# Substitutions in an antibody Fv directed at a REP-associated tyrosine transposase

The starting design was an antibody Fv whose heavy-chain (HC) and light-chain (LC) loops lay across helices, strands and loops of a bacterial REP-associated tyrosine transposase. All structures and effects on binding described here came from computational prediction, not from experiment. Residues are numbered sequentially along each chain, without an antibody numbering scheme.

Target: RYYIKGGTWFFTVNLRNRRSHLLTSQFQALRNAIIKVKRDRPFEINAWVVLPEHMHCIWTLPEGDDDFSSRWREINKQFTHACGLKNIWQPRFWEHAIRNTKDYRHHVDYIYINPVKHGWVKQVSDWPFST

Starting design: VH: QVQLQQSGPELVKPGASVKISCKASGYDFTDKFLSWVKQRPGEGPEWIGRILPLFGSTSSTGKFKDKATLTADKSSNTAYIHLSSLTSEDSAVYFCARYRIGRGFNYWGQGTTLTVSS VL: DIQMTQSPASLSASVGEAVTITCRLSENIDGYVAWYQQKQGKSPQLLVYRTSKLAEGVPSRFSGSGSGTQFSLKINSLQPEDFGTYYCQHDFWNLYTFGGGTKLEIK

This is the structural model for those sequences.
Amino acid sequence: RYYIKGGTWFFTVNLRNRRSHLLTSQFQALRNAIIKVKRDRPFEINAWVVLPEHMHCIWTLPEGDDDFSSRWREINKQFTHACGLKNIWQPRFWEHAIRNTKDYRHHVDYIYINPVKHGWVKQVSDWPFST
Amino acid sequence: QVQLQQSGPELVKPGASVKISCKASGYDFTDKFLSWVKQRPGEGPEWIGRILPLFGSTSSTGKFKDKATLTADKSSNTAYIHLSSLTSEDSAVYFCARYRIGRGFNYWGQGTTLTVSS
Amino acid sequence: DIQMTQSPASLSASVGEAVTITCRLSENIDGYVAWYQQKQGKSPQLLVYRTSKLAEGVPSRFSGSGSGTQFSLKINSLQPEDFGTYYCQHDFWNLYTFGGGTKLEIK
């Protein structure tokens, strides 16, 4: 695996309860958590889709910064606290370094297929991304 | 030293299209976001969109999605904005600018004046 | 969408005076603001990022502050080179929005 400081990354993050609608029913709390973490630990969002119990996204990290783990830990913590809950996230998330244009397009296409099935397509579509 | 050099002024008729270039030097063009910004006289800057040249990936505001197309040529370190179906509302200075994640827009091109006139 | 309102729209001040320019967001997103200076006929130049951090080479007479919906740029002891138009800017979900500007003139 190629070591990258910064770079563009694909993520999948899941709730423990795969029947939950928590991420979409509490979408404002999720958005606020993301905004707060992005403020303190900058990154750029290339694409992001939120489904009832999991989400997918592509981020670009600042040059010299590979700490997506702290960003996810804090996003998950802020959201969990805002909802008044505990221990709602699966303990590990999936990450993949985007390596080239073909790989990027594959993951963007994957992200877009999922929103068609769920009620938050309009919220995800407000993100500045190409079709 | 980072430089963004834009193409010269354009005078075009309504309904036409125009392509403005921004040639980058002094940094790795491919893995940095490059944005385009519109500024009409007496108004504040208005962000149009950005491209990440490494992947050719773009994003833009809804206002500009049918107006502006962003491209990049990695071999020449040059970004382009293509503006279509021009009206007098498109008359403005257009800037390319490099956004540094966590640091803002710290490098700007000199601007390209577009005049749309009959 | 988040509106940014700058005030005042213009102001006149003398060399050596202190001025404060404000930027108000239409809602609190717990975000950061950047400030830019633009001379007539030139491109904008970054002064302040992340609300209070000075960009490289920016004199210490510039300072930024604020939180929530209200942000300020203060210039202590104005110099002749400080004339121009000042813009605030924020980002929200990769949308970069600029304020309408504050024109600073010498009196």
């Amino acid at each position: 695996r190629y070591y990258i400081k910064g770079g563009t990354w694909f993520f999948t993050v899941n709730l423990r309860n795969r029947r939950s609608h928590l991420l979409t029913s509490q979408f404002q709390a999720l958005r606020n958590a993301i905004i707060k973490v992005k403020r303190d630990r900058p990154f750029e969002i290339n694409a992001w889709v939120v489904l009832p119990e999991h989400m997918h996204c592509i981020w670009t990290l600042p040059e010299g910064d590979d700490d997506f783990s702290s960003r996810w830990r804090e996003i998950n913590k802020q959201f969990t606290h805002a909802c008044g809950l505990k221990n709602i996230w699966q303990p590990r998330f999936w990450e993949h370094a985007i390596r080239n244009t073909k790989d990027y397009r594959h993951h963007v296409d994957y992200i877009y297929i999922n929103p068609v099935k769920h009620g938050w397509v309009k919220q995800v579509s407000d993100w500045p991304f190409s079709t | 030293q980072v430089q963004l050099q834009q193409s010269g002024p354009e005078l075009v008729k309504p309904g036409a299209s125009v392509k403005i270039s921004c040639k980058a030097s002094g940094y790795d063009f491919t893995d940095k976001f490059l944005s385009w910004v519109k500024q009409r006289p007496g108004e504040g800057p208005e962000w149009i969109g950005r491209i990440l040249p490494l992947f050719g990936s773009t994003s833009s505001t809804g206002k500009f999605k049918d107006k502006a197309t962003l491209t990049a040529d990695k071999s020449s370190n040059t970004a382009y904005i293509h503006l279509s179906s021009l009206t007098s509302e498109d008359s403005a200075v257009y800037f390319c600018a490099r956004y540094r994640i966590g640091r803002g827009f710290n490098y700007w091109g000199q601007g390209t004046t577009l005049t749309v006139s009959s | 969408d988040i509106q940014m309102t700058q005030s005042p729209a213009s102001l006149s001040a003398s060399v050596g005076e202190a001025v404060t320019i404000t930027c108000r967001l239409s809602e609190n997103i717990d975000g950061y603001v950047a400030w830019y200076q633009q001379k007539q006929g030139k491109s904008p130049q970054l002064l302040v990022y992340r609300t209070s951090k000075l960009a490289e080479g920016v004199p210490s007479r510039f300072s930024g502050s604020g939180s929530g919906t209200q942000f300020s740029l203060k210039i202590n002891s104005l110099q002749p080179e400080d004339f121009g138009t000042y813009y605030c800017q924020h980002d929200f979900w990769n949308l970069y929005t600029f304020g309408g500007g504050t024109k600073l003139e010498i009196k």

HC Phe33, Arg50, Tyr99 and Ile101 and LC Tyr96 surrounded target Glu44, on a strand. LC Trp93 lay against a largely hydrophobic patch that included target Ile34, Ile35, Ile45 and Trp48, while LC Asp91 and Asp30 formed salt bridges with the helical target residues Lys38 and Arg39, respectively. HC Phe55 rested against target Ile98 and Tyr104.

## Round 1

HC Leu52Phe and Ile101Val, combined with LC Tyr32Asp and Trp93Phe, were predicted to be strongly deleterious. The variant could not be placed reliably on the target.

HC Leu52 had been peripheral, but HC Ile101 in CDR-H3 had covered target Pro42, Phe43, Glu44, Thr60 and Pro62, and LC Trp93 in CDR-L3 had occupied the hydrophobic patch. Valine and phenylalanine may have fitted these sites less well, although no single substitution could be blamed.

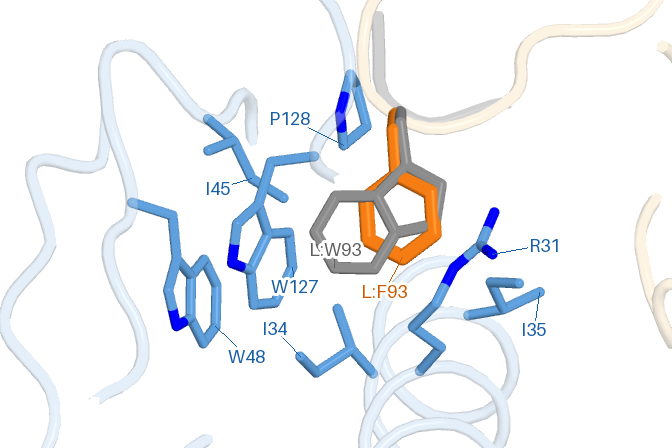
LC Trp93Phe near target Ile34, Ile35, Ile45 and Trp48, with the old side chain in gray, the new one in orange and target residues in blue. These views use one predicted model apiece and draw its polar contacts as dashes; the text counts only contacts that most of the models share.

## Round 2

With LC Ile29Val and Tyr32Asp, both in CDR-L1, the design came out behind the start in the prediction. Its position on the target was uncertain.

LC Ile29 had only grazed target Ile35, whereas LC Tyr32 had lain against target Arg39 and hydrogen-bonded to target Asp40. An aspartate there may have been repelled by Asp40, which would also fit round 1.

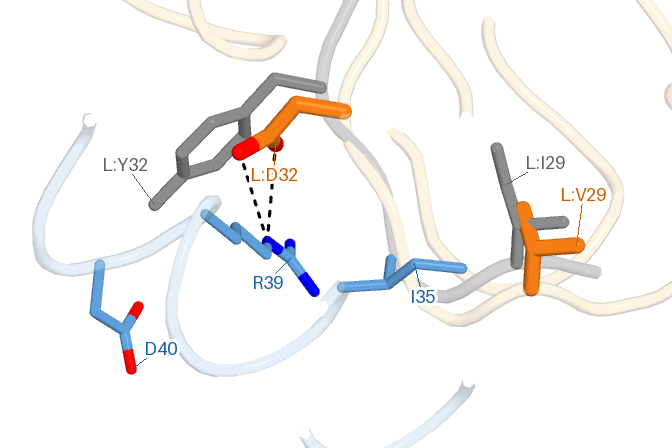
LC Tyr32Asp and Ile29Val with target Ile35, Arg39 and Asp40.

## Round 3

HC Ile101Asn together with LC Asp30Leu, Phe92Tyr and Tyr96Asn was predicted to be very harmful. No dependable binding arrangement emerged.

Leucine could not reproduce the salt bridge from LC Asp30 to target Arg39. Asparagine was probably too polar to replace HC Ile101, and too short to match the hydrogen bond from LC Tyr96 to target Glu44. The effect at LC Phe92, which had rested on target Ile35, could not be separated from these.

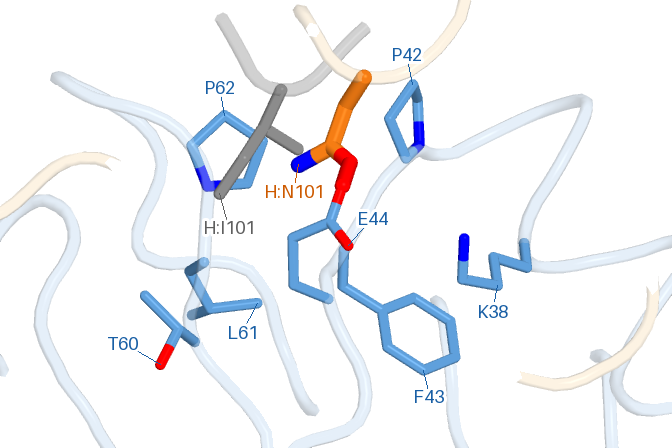
HC Ile101Asn among target Pro42, Phe43, Glu44, Thr60 and Pro62.

## Round 4

The combination of HC Ser57His and Ile101Thr with LC Asn94Leu and Tyr96Thr was predicted to be deleterious. The modelled complex was again unreliable.

The threonines shortened two side chains that had reached target Glu44, plausibly loosening the center of the interface. LC Asn94 had hydrogen-bonded to the backbone of target Ile45, which a leucine side chain cannot do, and histidine added bulk where HC Ser57 had met target Tyr104.

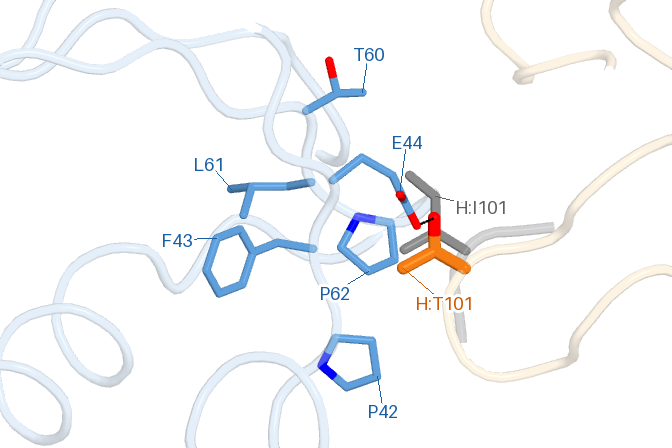
HC Ile101Thr beside target Pro42, Phe43, Glu44, Thr60 and Pro62.

## Round 5

HC Ser57Ala and LC Phe92Tyr came out far ahead of the start in the prediction. Both were carried forward.

LC Tyr92 kept the contact with target Ile35 and added a hydrogen bond to target Arg31, as suits a hydroxyl at the polar edge of a hydrophobic patch. HC Ala57, in CDR-H2, still lay against target Tyr104, where a small nonpolar group may be a better match for the ring. The pair shared the credit, and the gain came despite the loss of a backbone hydrogen bond from HC Leu54 to target Thr101.

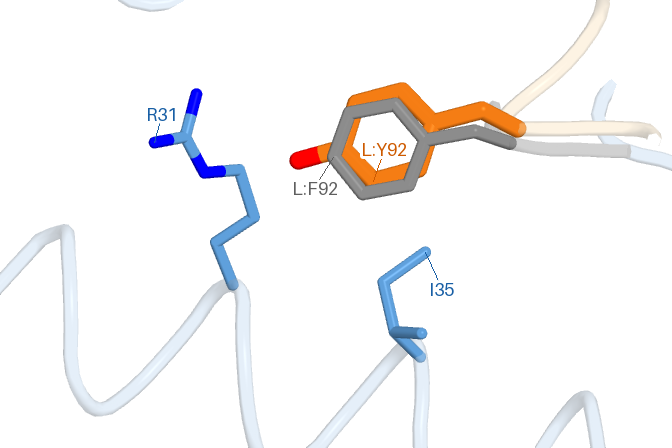
LC Phe92Tyr with target Arg31 and Ile35.

## Round 6

LC Ile29Leu and Tyr32Pro were predicted to be beneficial, and the variant became the best design so far.

LC Pro32 lay against target Arg39 as the tyrosine had, so this contact did not need an aromatic ring. LC Leu29 stayed marginal, brushing target Arg39 instead of Ile35. Nearby, LC Asp30 gained packing against target Arg39, and LC Arg50 against target Pro42. The compact, rigid proline may have let the light-chain loops settle closer.

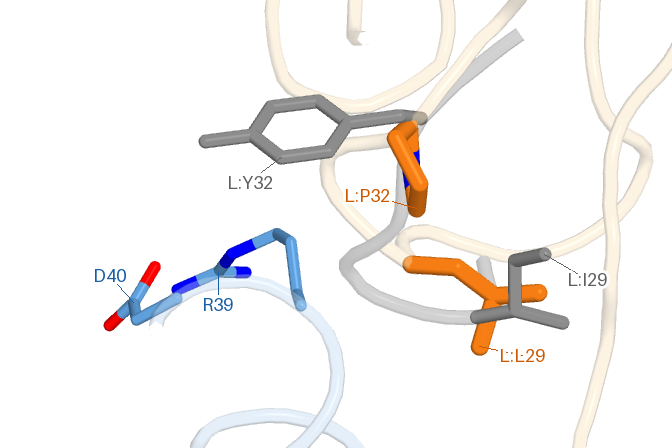
LC Tyr32Pro and Ile29Leu next to target Arg39 and Asp40.

## Round 7

The prediction for HC Gly56Asp with LC Trp93Met was neutral, and neither was retained.

HC Asp56 formed a salt bridge with target Arg105, where the glycine had only skimmed target Thr101. LC Met93 preserved the contacts with target Ile34, Ile35, Ile45 and Trp48 and a backbone hydrogen bond to target Lys38, but lost those with target Arg31 and Thr131. A flexible hydrophobic side chain thus appeared able to cover the core of the patch, although a gain and a loss may have cancelled.

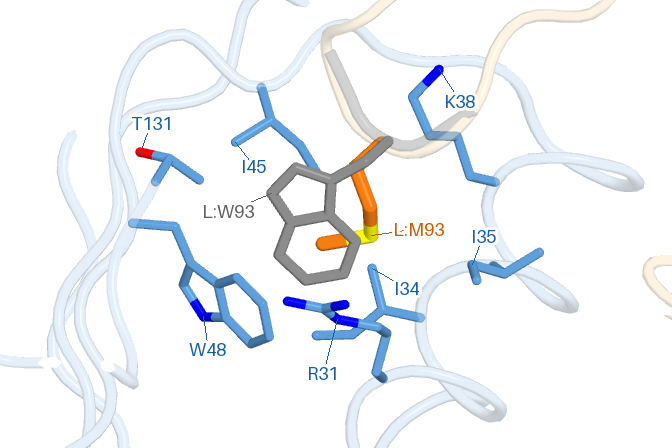
LC Trp93Met against target Arg31, Ile34, Ile35, Ile45 and Trp48.

## Round 8

HC Lys32His, Leu54Ala and Gly56Asp, along with LC Leu95Ile, were predicted to be helpful. All four entered the best design so far.

HC His32, in CDR-H1, gave up the lysine's salt bridge to target Glu63, while neighboring HC Asp31 gained packing and a salt bridge with target Lys5. HC Ala54 and Asp56 made only glancing contacts near target Thr101, and this time Asp56 formed no salt bridge to target Arg105. LC position 95 stayed out of consistent contact, and LC Trp93 lost target Thr131. These exchanges did not clearly explain the improvement.

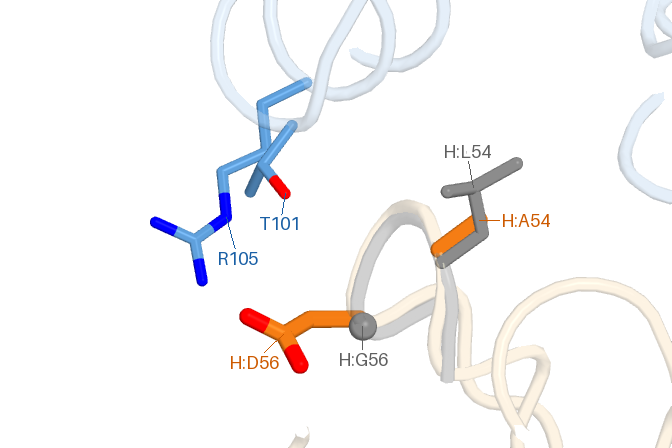
HC Gly56Asp and Leu54Ala near target Thr101 and Arg105.

## Round 9

Making HC Arg50Tyr and LC Arg50Lys together put the design far behind in the prediction. The model found no trustworthy placement for it.

HC Arg50 had formed a salt bridge with target Glu44 and a hydrogen bond to the backbone of target Ile45. LC Arg50, in CDR-L2, had hydrogen-bonded to the backbone of target Arg39 and Asp40. Tyrosine lacks the charge, and lysine lacks the broad guanidinium group that can span neighboring carbonyls, so either loss could have mattered.

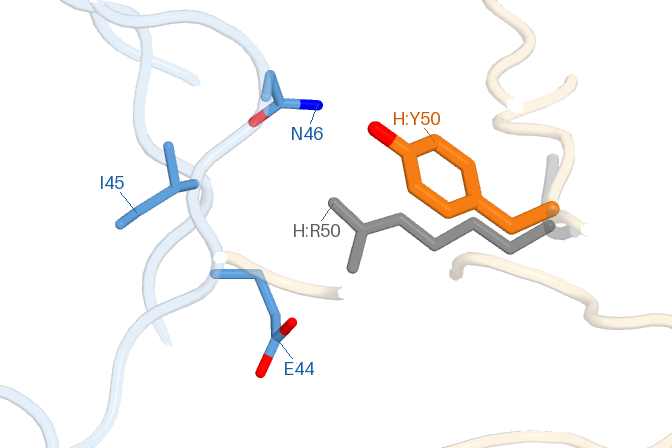
HC Arg50Tyr, overlaid on the earlier design's pose, with target Glu44, Ile45 and Asn46.

## Round 10

HC Tyr99Leu and LC Gly31Leu were predicted to be harmless but no improvement, and were not kept.

HC Leu99 sat against target Glu44 as the tyrosine had, suggesting that this position mainly supplied bulk. LC Leu31 reached target Ile35, whereas the glycine had just brushed target Arg39, but the added hydrophobic contact brought no net advantage.

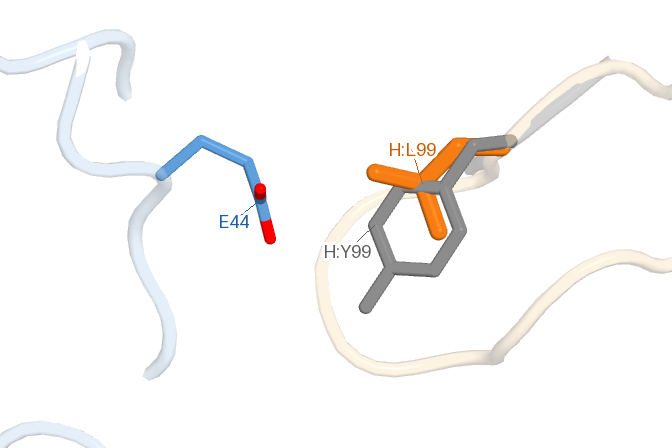
HC Tyr99Leu beside target Glu44.

## Round 11

LC Asp30Gln and Gly31Arg were predicted to be highly deleterious. How the variant would sit remained unresolved.

Glutamine removed the charge that had paired with target Arg39, and arginine added a positive charge beside a helix already carrying target Lys38 and Arg39. Since leucine had been accommodated at LC position 31, charge was a likelier explanation than size alone.

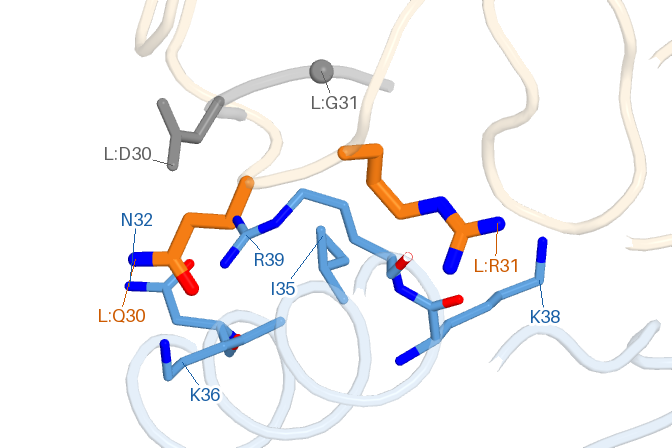
LC Gly31Arg and Asp30Gln, overlaid on the earlier design's pose, near target Ile35, Lys36, Lys38 and Arg39.

## Round 12

A variant carrying HC Arg50Tyr and Ala54Tyr with LC Glu27Tyr and Trp93Val came out far behind in the prediction. It yielded no credible complex.

The tyrosines removed the charges behind two salt bridges, HC Arg50 to target Glu44 and LC Glu27 to target Arg31, and enlarged the peripheral HC position 54. Valine, with less reach than tryptophan or methionine, probably left the hydrophobic patch underfilled.

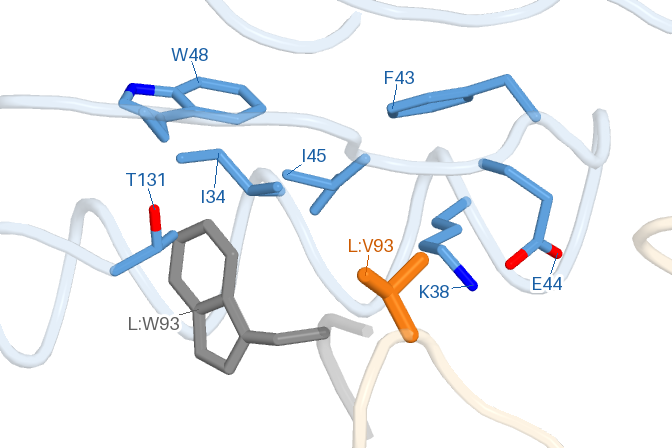
LC Trp93Val, overlaid on the earlier design's pose, with target Ile34, Ile45 and Trp48.

## Round 13

HC Phe33Ser, Arg50Lys and Ile101Lys, with LC Tyr92Met, were predicted to be severely harmful.

Target Glu44 gained polar partners: HC Ser33 hydrogen-bonded to it, and both lysines formed salt bridges with it. However, HC position 33 no longer covered target Thr60, HC position 101 lost target Pro42 and Thr60, and LC Met92 lost target Arg31 and Ile35. HC Tyr99 and LC Arg50 also shed contacts, while LC Trp93 and Asn94 gained some packing. Extra charge pairing apparently did not make up for the lost nonpolar fit.

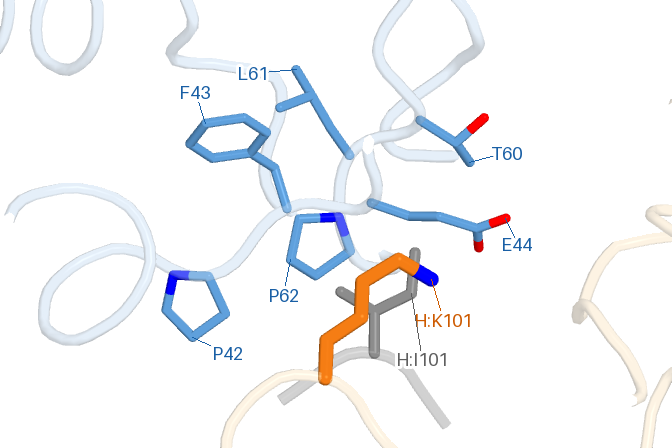
HC Ile101Lys among target Pro42, Phe43, Glu44, Thr60 and Pro62.

## Round 14

HC Phe33Trp paired with LC Arg50Ala was predicted to be deleterious.

HC Trp33 stayed on target Glu44 but exchanged target Thr60 for Asn46. LC Ala50 retained none of the arginine's contacts with target Arg39, Asp40 and Pro42, and HC Asp31 lost its packing against target Lys5. Removing the backbone hydrogen bonds was a plausible cause, though the larger ring may have contributed.

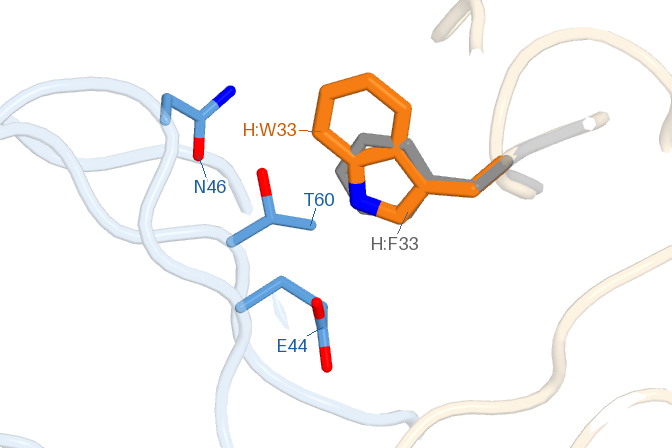
HC Phe33Trp with target Glu44, Asn46 and Thr60.

## Final design

The best design overall came from round 8. It carried HC Lys32His, Leu54Ala, Gly56Asp and Ser57Ala and LC Ile29Leu, Tyr32Pro, Phe92Tyr and Leu95Ile. It came out far ahead of the start in the prediction, with a confidently modelled interface.

Final sequence: VH: QVQLQQSGPELVKPGASVKISCKASGYDFTDHFLSWVKQRPGEGPEWIGRILPAFDATSSTGKFKDKATLTADKSSNTAYIHLSSLTSEDSAVYFCARYRIGRGFNYWGQGTTLTVSS VL: DIQMTQSPASLSASVGEAVTITCRLSENLDGPVAWYQQKQGKSPQLLVYRTSKLAEGVPSRFSGSGSGTQFSLKINSLQPEDFGTYYCQHDYWNIYTFGGGTKLEIK

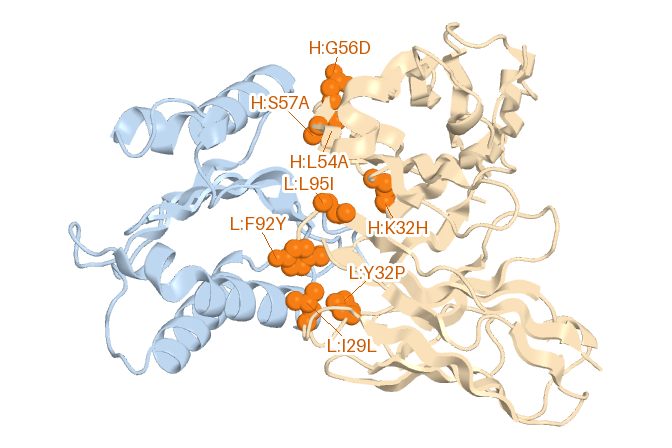
The final complex, with the target in pale blue, the binder in pale orange and side chains that differ from the start as orange spheres.

## What the predictions favored

No substitution was tested alone, so these preferences are inferences. Around target Glu44, the predictions favored arginine at HC 50 and a hydrogen-bonding tyrosine at LC 96, set among the packing side chains of HC Phe33, Ile101 and Tyr99, the last replaceable by leucine. The target's Ile34, Ile45 and Trp48 patch suited a large hydrophobic residue at LC 93, either tryptophan or possibly methionine.

Along the target helix from Arg31 to Asp40, the favored arrangement had acidic residues at LC 27, 30 and 91, tyrosine at LC 92, proline at LC 32 and arginine at LC 50 to engage the backbone. Near target Tyr104, it paired aromatic HC Phe55 with a small alanine at HC 57.

The predictions argued against replacing either Arg50, making HC 101 smaller or polar, placing aspartate at LC 32, making CDR-L1 more positive, and trading nonpolar packing for additional salt bridges.